The binder covered a surface of a DUF4145 domain-containing protein from Pseudomonadota where an exposed β-strand edge lay beside aromatic and charged side chains.

Target sequence: MAFDRDLWSGTYDRTHFPHFPCPKCTKGRARHDGKAVQIAEPTYSAKDRDHPDWEPGWDVERFSLQLTCDNTSCGEVVVVSGDTSLVEYYDHEEDRWVYFSHLRPRAMFPAPLIIDIPTQAPRDVRDNIRLASSHYWLDTSASANRLRASVEFLLDFLEIPRETINATSGNTRRLDLNARIAHYEQLNAEHAPSLTALRMIGNLGSHGEDVQQEAILDAFEIYEYTLDALCGQRKDRIEALRQKLISTKGKYT

Starting minibinder sequence: MSRDRYPVIVRLRNDAGETIYVWFPFDRSVPVEEAEAEAERYVLETFGAAEEEEGGELTDFSVVVRR

This is the structural model for those sequences.
């Protein structure tokens, strides 16, 4: 399923929980069936409301729900769990603020893919994107690190070496990701900036630094475009359609 | 919130399971008992009628005053 940024906003109305791409099939959407969301408040949270400084933001809620793929031949089940956060609404008629607790997923298993992955993409590329999509909910640094790993495997697929041999000394030297992207750029400059952007976010992740949720989503969107261009069938399909029109002179039978 | 006001916060859970907070600012000259009564009245009028249509009950209803 193609990237849809609004789907990944991070907090959701429990009565309008989104339909996510099925993590198993390419045709279905994982949907909540409308049954009650399981929400529980820990005892310490209820007790804390007696505190003289208490605010609504102190309340702690844990939720769980299930999504089911709407493709009847698939029927995959996704388990979702997390907490809640407050969403503010202004009541114009009463001239006051009202706050609602919205669902904030912290885990989905199996995790829906954030981006569409071409079927021709190597298994290692796909597996690391799947892990990046899984980490998105809990640990954006880990998500970024998995995207970086996926780029390394993409460069393997593009036959960019992991090592070079010094022509003078004969010694081998391992190439870091920056050097591998520079090698790729010599072959195809168009997508090197995209891979460089993914390296930047991946560097933060590999150093254990916080990665903003918006930044990881930008990285996913860039990567979807890059994968479609380098591994996708769009180019091949268009070439086939052109050849068909040319060879038949536009006369289909 | 200004120094001349204090909040009354109503917390409730509707029949759909949503937790809702409503903030009512009151002038400090308003006695707490009156502020609580006004906030409670609003919530019962606003959410009580909807409860009848949906067939559910409000849960976890409470009023918190910060003076």
């Amino acid at each position: 399923m193609a990237f849809d940024r609004d789907l990944w906003s991070g907090t959701y109305d429990r009565t309008h929980f989104p339909h996510f791409p099925c993590p198993k099939c390419t045709k279905g959407r994982a949907r909540h069936d409308g049954k009650a969301v399981q929400i529980a408040e820990p005892t310490y949270s209820a007790k804390d409301r007696d505190h003289p400084d208490w605010e609504p933001g102190w309340d702690v809620e844990r939720f769980s729900l299930q999504l089911t793929c709407d493709n009847t031949s698939c029927g995959e089940v996704v388990v979702v769990s997390g907490d809640t956060s407050l969403v503010e609404y202004y009541d114009h008629e009463e001239d006051r603020w009202v706050y609602f607790s919205h669902l904030r997923p912290r885990a989905m298993f199996p995790a829906p893919l954030i981006i569409d992955i071409p079927t021709q993409a190597p298994r290692d590329v796909r597996d690391n994107i799947r892990l990046a999509s899984s980490h998105y909910w809990l640990d954006t640094s880990a998500s970024a690190n998995r995207l970086r790993a996926s780029v390394e495997f993409l460069l393997d697929f593009l036959e960019i070496p992991r090592e070079t041999i010094n022509a003078t000394s004969g010694n081998t030297r391992r190439l870091d990701l920056n050097a591998r992207i520079a090698h790729y750029e010599q072959l195809n400059a168009e997508h090197a900036p995209s891979l460089t952007a993914l390296r930047m976010i991946g560097n933060l992740g590999s150093h254990g630094e916080d990665v903003q949720q918006e930044a990881i989503l930008d990285a996913f969107e860039i990567y979807e475009y890059t994968l479609d261009a380098l591994c996708g069938q769009r180019k091949d399909r268009i070439e086939a359609l052109r050849q068909k029109l040319i060879s038949t002179k536009g006369k289909y039978t | 919130m200004s120094r001349d006001r204090y909040p009354v916060i109503v917390r409730l859970r509707n029949d759909a399971g949503e937790t809702i907070y409503v903030w009512f600012p009151f002038d400090r000259s308003v006695p707490v008992e009156e502020a609580e009564a006004e906030a409670e009245r609003y919530v019962l009028e606003t959410f009580g009628a909807a409860e009848e249509e949906e067939g559910g009950e409000l849960t976890d209803f409470s009023v918190v005053v910060r003076r």

All structures and binding outcomes described here were computed, not measured. Each mutant was built from the running best and compared with it.

The first replacement, p.Tyr21His in the binder's second strand, decreased predicted affinity. Tyrosine had nestled among target Trp54, Pro56, Asp59, Leu86 and Tyr99, hydrogen-bonding to Asp59 and pairing its backbone with Tyr99. The mutant could not be placed reliably, so its contacts were unknown, but a smaller, more polar ring probably suited this largely hydrophobic pocket less well.

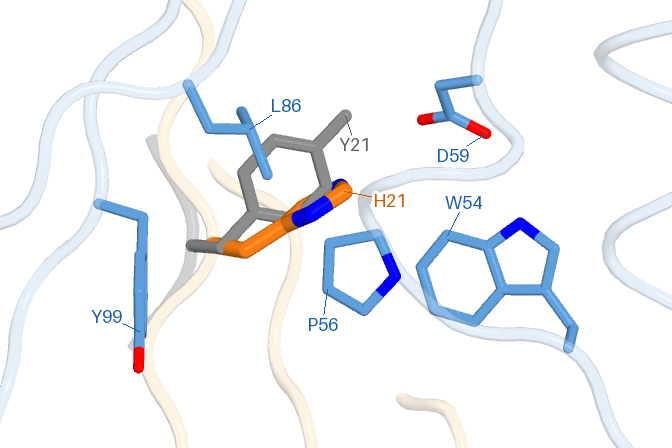
The p.Tyr21His replacement overlaid on the earlier pose near target Trp54, Asp59 and Tyr99, with the old side chain gray, the new one orange and target residues blue. Throughout, dashed lines are the polar contacts of just the one model drawn; only those that persist from model to model count as bonds in the text.

Further along that strand, p.Trp23Leu was computed to be favorable. Tryptophan had rested against target Pro56, whereas leucine touched Tyr99 and formed a backbone hydrogen bond with Trp97. The smaller side chain may have let the strands pair more closely. This mutant became the running best.

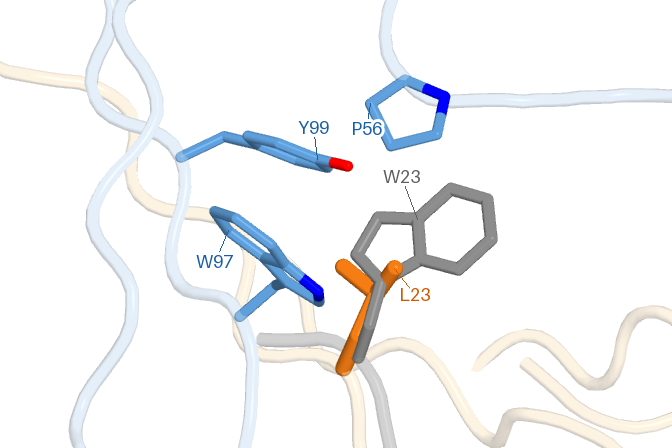
The p.Trp23Leu replacement with target Pro56, Trp97 and Tyr99.

In the first strand, p.Arg11Lys was predicted to be tolerated. Lysine gave up packing against target Arg49 but preserved the salt bridges to Glu41 and Asp59, suggesting that either positive side chain could serve. Without a gain, the running best kept arginine.

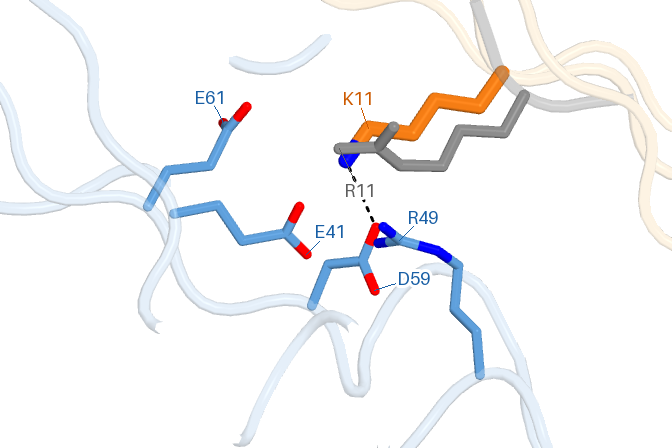
The p.Arg11Lys replacement with target Glu41, Arg49 and Asp59.

Nearby, p.Ile9Val left predicted affinity essentially unchanged and was not retained. Valine, shorter by one carbon, still reached target Trp54 but no longer Pro56, a contact that appeared dispensable.

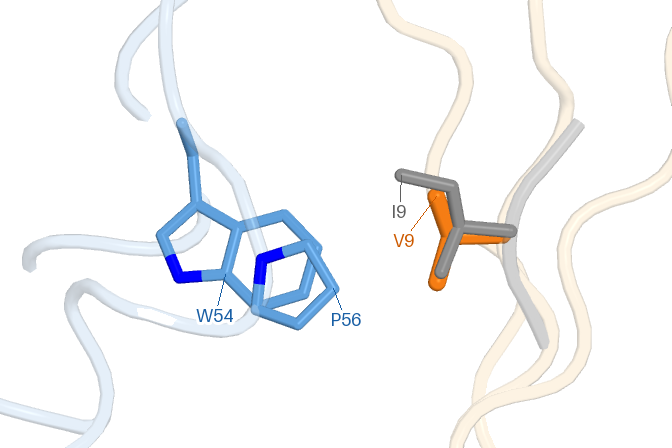
The p.Ile9Val replacement with target Trp54 and Pro56.

The loop replacement p.Ala16Ser was computed to be neutral and was also set aside. Both residues hydrogen-bonded to target Arg14 through their backbone, which required no particular side chain.

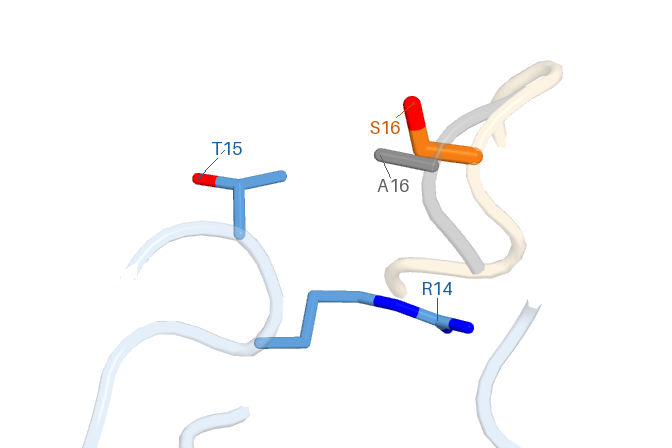
The p.Ala16Ser replacement with target Arg14 and Thr15.

With p.Leu23Asp, predicted affinity fell. The backbone bond to target Trp97 survived, but the contact with Tyr99 disappeared. Aspartate is costly to strip of water and a poor strand former, and either property could have mattered beside these aromatic residues. Leucine stayed.

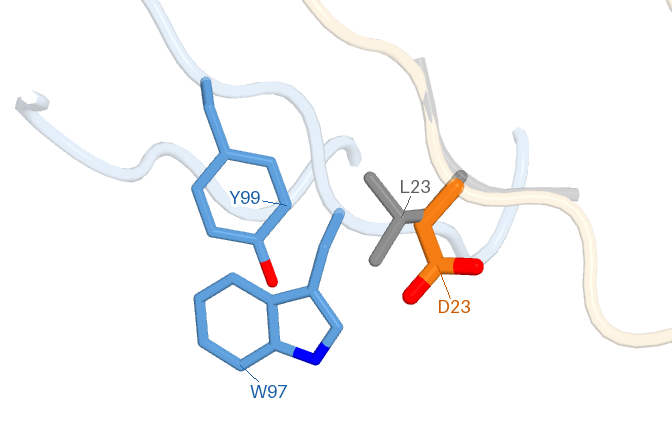
The p.Leu23Asp replacement with target Trp97 and Tyr99.

At the same position, p.Leu23Tyr was predicted to be tolerated. Tyrosine maintained the backbone bond and lay against target Pro56, Trp97 and Tyr99. An aromatic ring could evidently fit without disrupting strand pairing, but its broader contact brought no computed advantage, and leucine again remained.

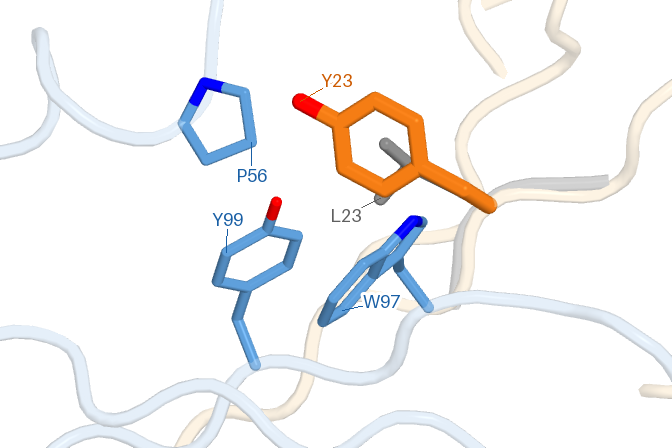
The p.Leu23Tyr replacement with target Pro56, Trp97 and Tyr99.

The charge reversal p.Arg11Glu was predicted to be severely damaging and was discarded. No dependable binding arrangement emerged. Glutamate would have faced target Glu41 and Asp59, presumably turning the attraction that arginine and lysine had shared into repulsion.

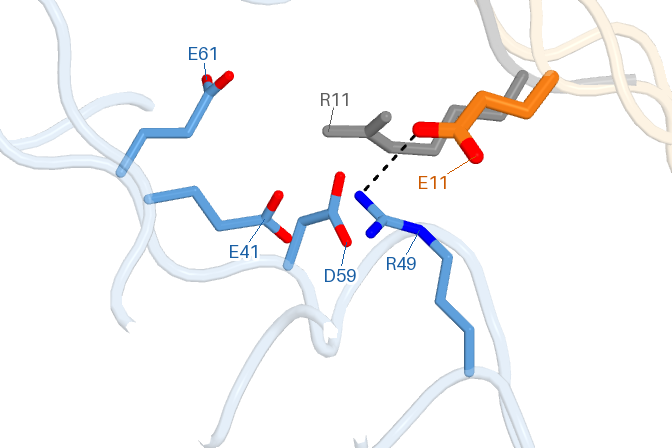
The p.Arg11Glu replacement with target Glu41, Arg49 and Asp59.

In the binder's helix, p.Tyr42Phe made little difference to predicted affinity and was not adopted. Removing the hydroxyl eliminated a hydrogen bond to target Arg96, while the ring still leaned on that residue. The bond apparently contributed little.

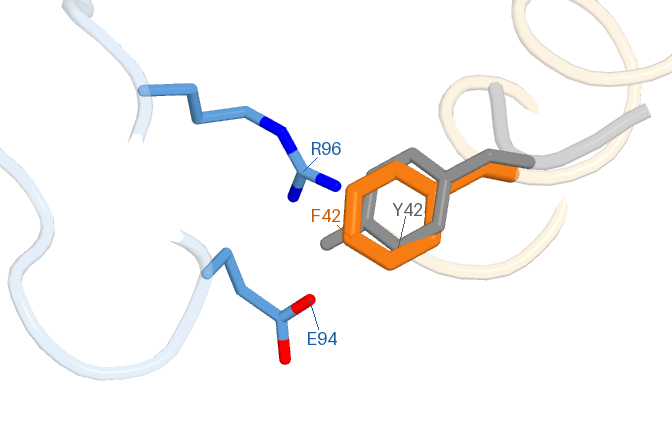
The p.Tyr42Phe replacement with target Glu94 and Arg96.

The next mutant combined p.Gly17Tyr and p.Glu18Asp at the start of the second strand, and predicted affinity held steady. Glycine had grazed target Arg14 and Ile39, and tyrosine merely grazed Arg14 and Phe100. Glutamate had sat near the like charge of target Asp13, whereas aspartate touched Ile39 and formed a salt bridge with Arg14. This seemingly better pairing yielded no net gain, although opposing effects could have cancelled. Neither replacement was kept.

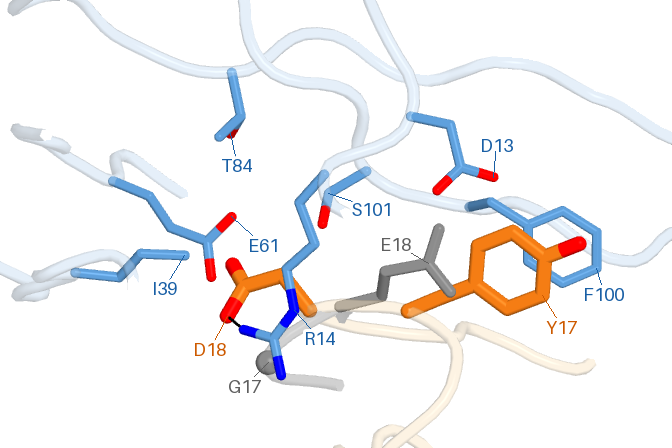
The p.Gly17Tyr and p.Glu18Asp replacements with target Asp13, Arg14, Ile39 and Phe100.

The replacement p.Tyr21Asn was computed to be unfavorable, so tyrosine remained. Asparagine preserved the hydrogen bond to target Asp59 and the backbone pairing with Tyr99, yet lost packing against Trp54, Asp59 and Leu86. As with histidine, a smaller polar residue seemed unable to fill the pocket adequately.

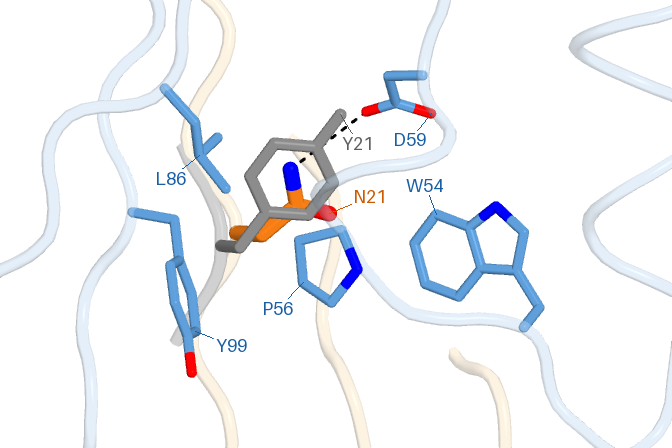
The p.Tyr21Asn replacement with target Trp54, Asp59, Leu86 and Tyr99.

Together, p.Tyr21Phe and p.Leu23Thr were predicted to be tolerated, and the running best stood. Phenylalanine kept all of tyrosine's packing partners without hydrogen-bonding to target Asp59. Threonine maintained the backbone bond to Trp97 but lost contact with Tyr99. Elsewhere, binder Arg11 gained a salt bridge to target Glu61, so compensation was possible. Nevertheless, the series at position 21 suggested that the large ring mattered more than its hydroxyl.

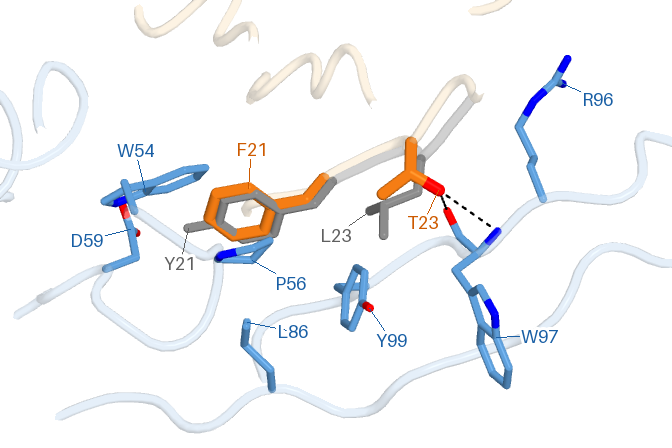
The p.Tyr21Phe and p.Leu23Thr replacements with target Trp54, Asp59, Trp97 and Tyr99.

At the far end of the second strand, p.Pro25Glu had no appreciable effect on predicted affinity. Proline had only brushed target Asp95 and Arg96, and glutamate found no lasting partner, consistent with a peripheral position. Proline was retained.

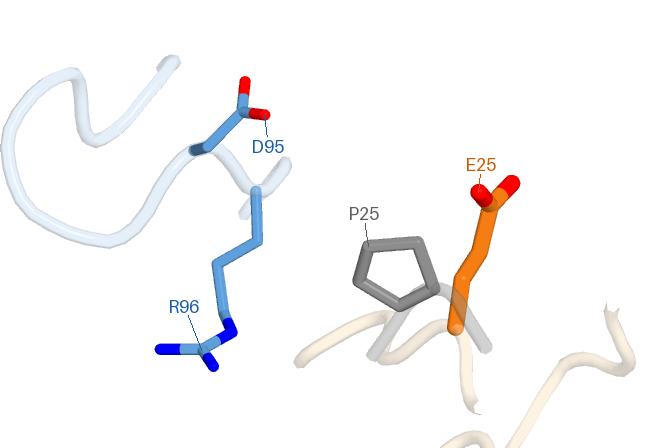
The p.Pro25Glu replacement with target Asp95 and Arg96.

Predicted affinity rose with p.Val64Ile and p.Arg66Gln in the third strand. Isoleucine kept valine's contact with target Trp54 and extended to Arg49. In the running best, binder Arg66 had only skimmed target Pro52, Trp54 and Glu55, whereas glutamine hydrogen-bonded to the Trp54 backbone. Added packing and a well-placed amide could each have helped, but their contributions were not separated. Both entered the running best.

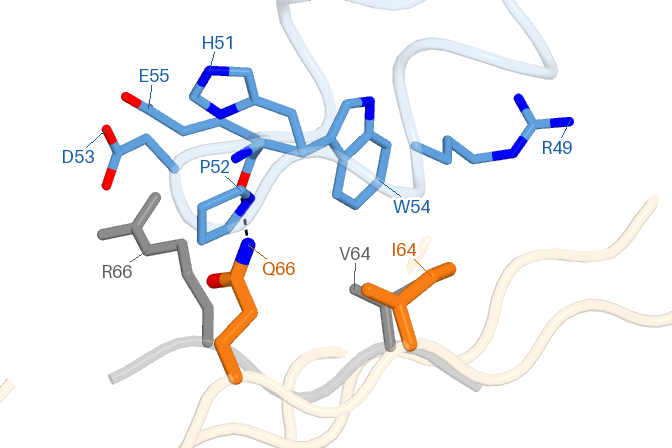
The p.Val64Ile and p.Arg66Gln replacements with target Arg49, Pro52, Trp54 and Glu55.

Back in the helix, p.Tyr42His was computed to be neutral and was not carried forward. Histidine exchanged packing against target Arg96 for a hydrogen bond to it. Unlike position 21, this site seemed to accept a smaller polar ring.

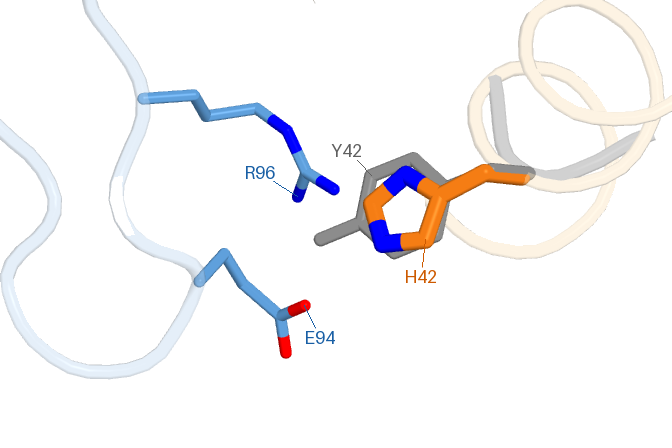
The p.Tyr42His replacement with target Glu94 and Arg96.

In the third strand, p.Phe61His was predicted to be advantageous, giving a new running best. Neither residue made persistent contact with the target. Elsewhere, binder Leu23 settled against target Trp97 and binder Pro25 against Asp95 and Arg96, while binder Glu18 and Val22 lost contact with target Phe100 and Val98, respectively. An indirect adjustment of the sheet was possible, but the contacts did not explain the gain.

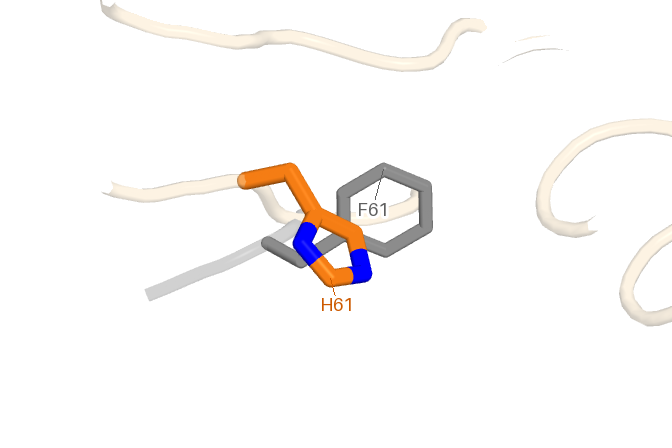
The p.Phe61His replacement, with no target residue close enough to be drawn.

When p.Tyr42Leu in the helix was combined with p.Gln66Asp in the third strand, predicted affinity decreased sharply. Leucine scarcely reached target Arg96, against which tyrosine had rested. Aspartate lost glutamine's hydrogen bond to the Trp54 backbone and only grazed Pro52. Its carboxylate could not ordinarily donate such a bond and may also have been repelled by target Asp53 and Glu55. Either replacement could have driven the loss, and both were dropped.

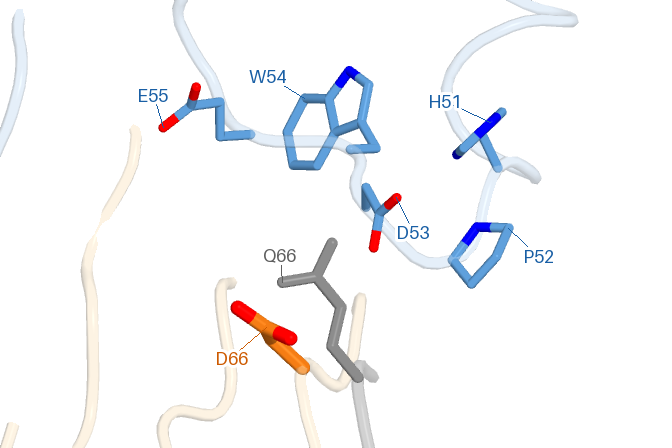
Position 66 of the p.Tyr42Leu and p.Gln66Asp mutant, with target Pro52, Asp53, Trp54 and Glu55.

The replacement p.Gly17Phe was computed to be unfavorable and was not kept. Glycine had lightly touched target Ile39, while phenylalanine met Ala36 and made a backbone hydrogen bond to Arg14. Farther away, binder Arg5 lost its salt bridge to target Asp95, and the packing of binder Leu23 and Pro25 changed. The ring may have shifted the binder, although bulk alone was an insufficient explanation, since tyrosine had been tolerated here alongside p.Glu18Asp.

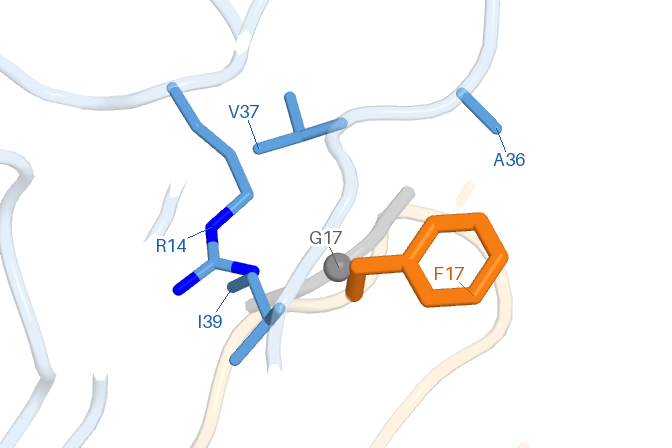
The p.Gly17Phe replacement with target Arg14, Ala36 and Ile39.

The best design overall therefore carried p.Trp23Leu, p.Phe61His, p.Val64Ile and p.Arg66Gln. Its predicted affinity was far above that of the starting design, and its interface was modelled with confidence.

Final minibinder sequence: MSRDRYPVIVRLRNDAGETIYVLFPFDRSVPVEEAEAEAERYVLETFGAAEEEEGGELTDHSVIVQR

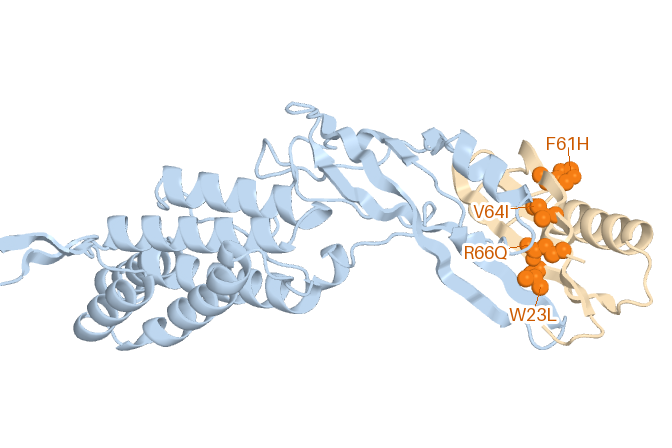
The final complex, with the target pale blue, the binder pale orange and side chains that differ from the start shown as orange spheres.

The predictions favored a binder whose second strand paired with target Trp97, Tyr99 and Ser101. That strand needed a large, hydrophobic aromatic ring at position 21, facing target Trp54, Pro56, Leu86 and Tyr99, and an uncharged residue at position 23, where leucine outperformed tryptophan. Position 11 called for a positive charge toward target Glu41 and Asp59. Around target Trp54, the favored arrangement was a branched hydrophobic residue at binder position 9, with isoleucine at 64 and glutamine at 66 as a pair. Tyrosine, phenylalanine or histidine served at position 42 beside target Arg96, and histidine was preferred to phenylalanine at binder position 61 for reasons that remained unclear.

The predictions argued against acidic residues at binder positions 11 and 23, smaller polar residues at 21, phenylalanine at 17, and leucine at 42 combined with aspartate at 66. Extra contacts alone did not reliably raise predicted affinity.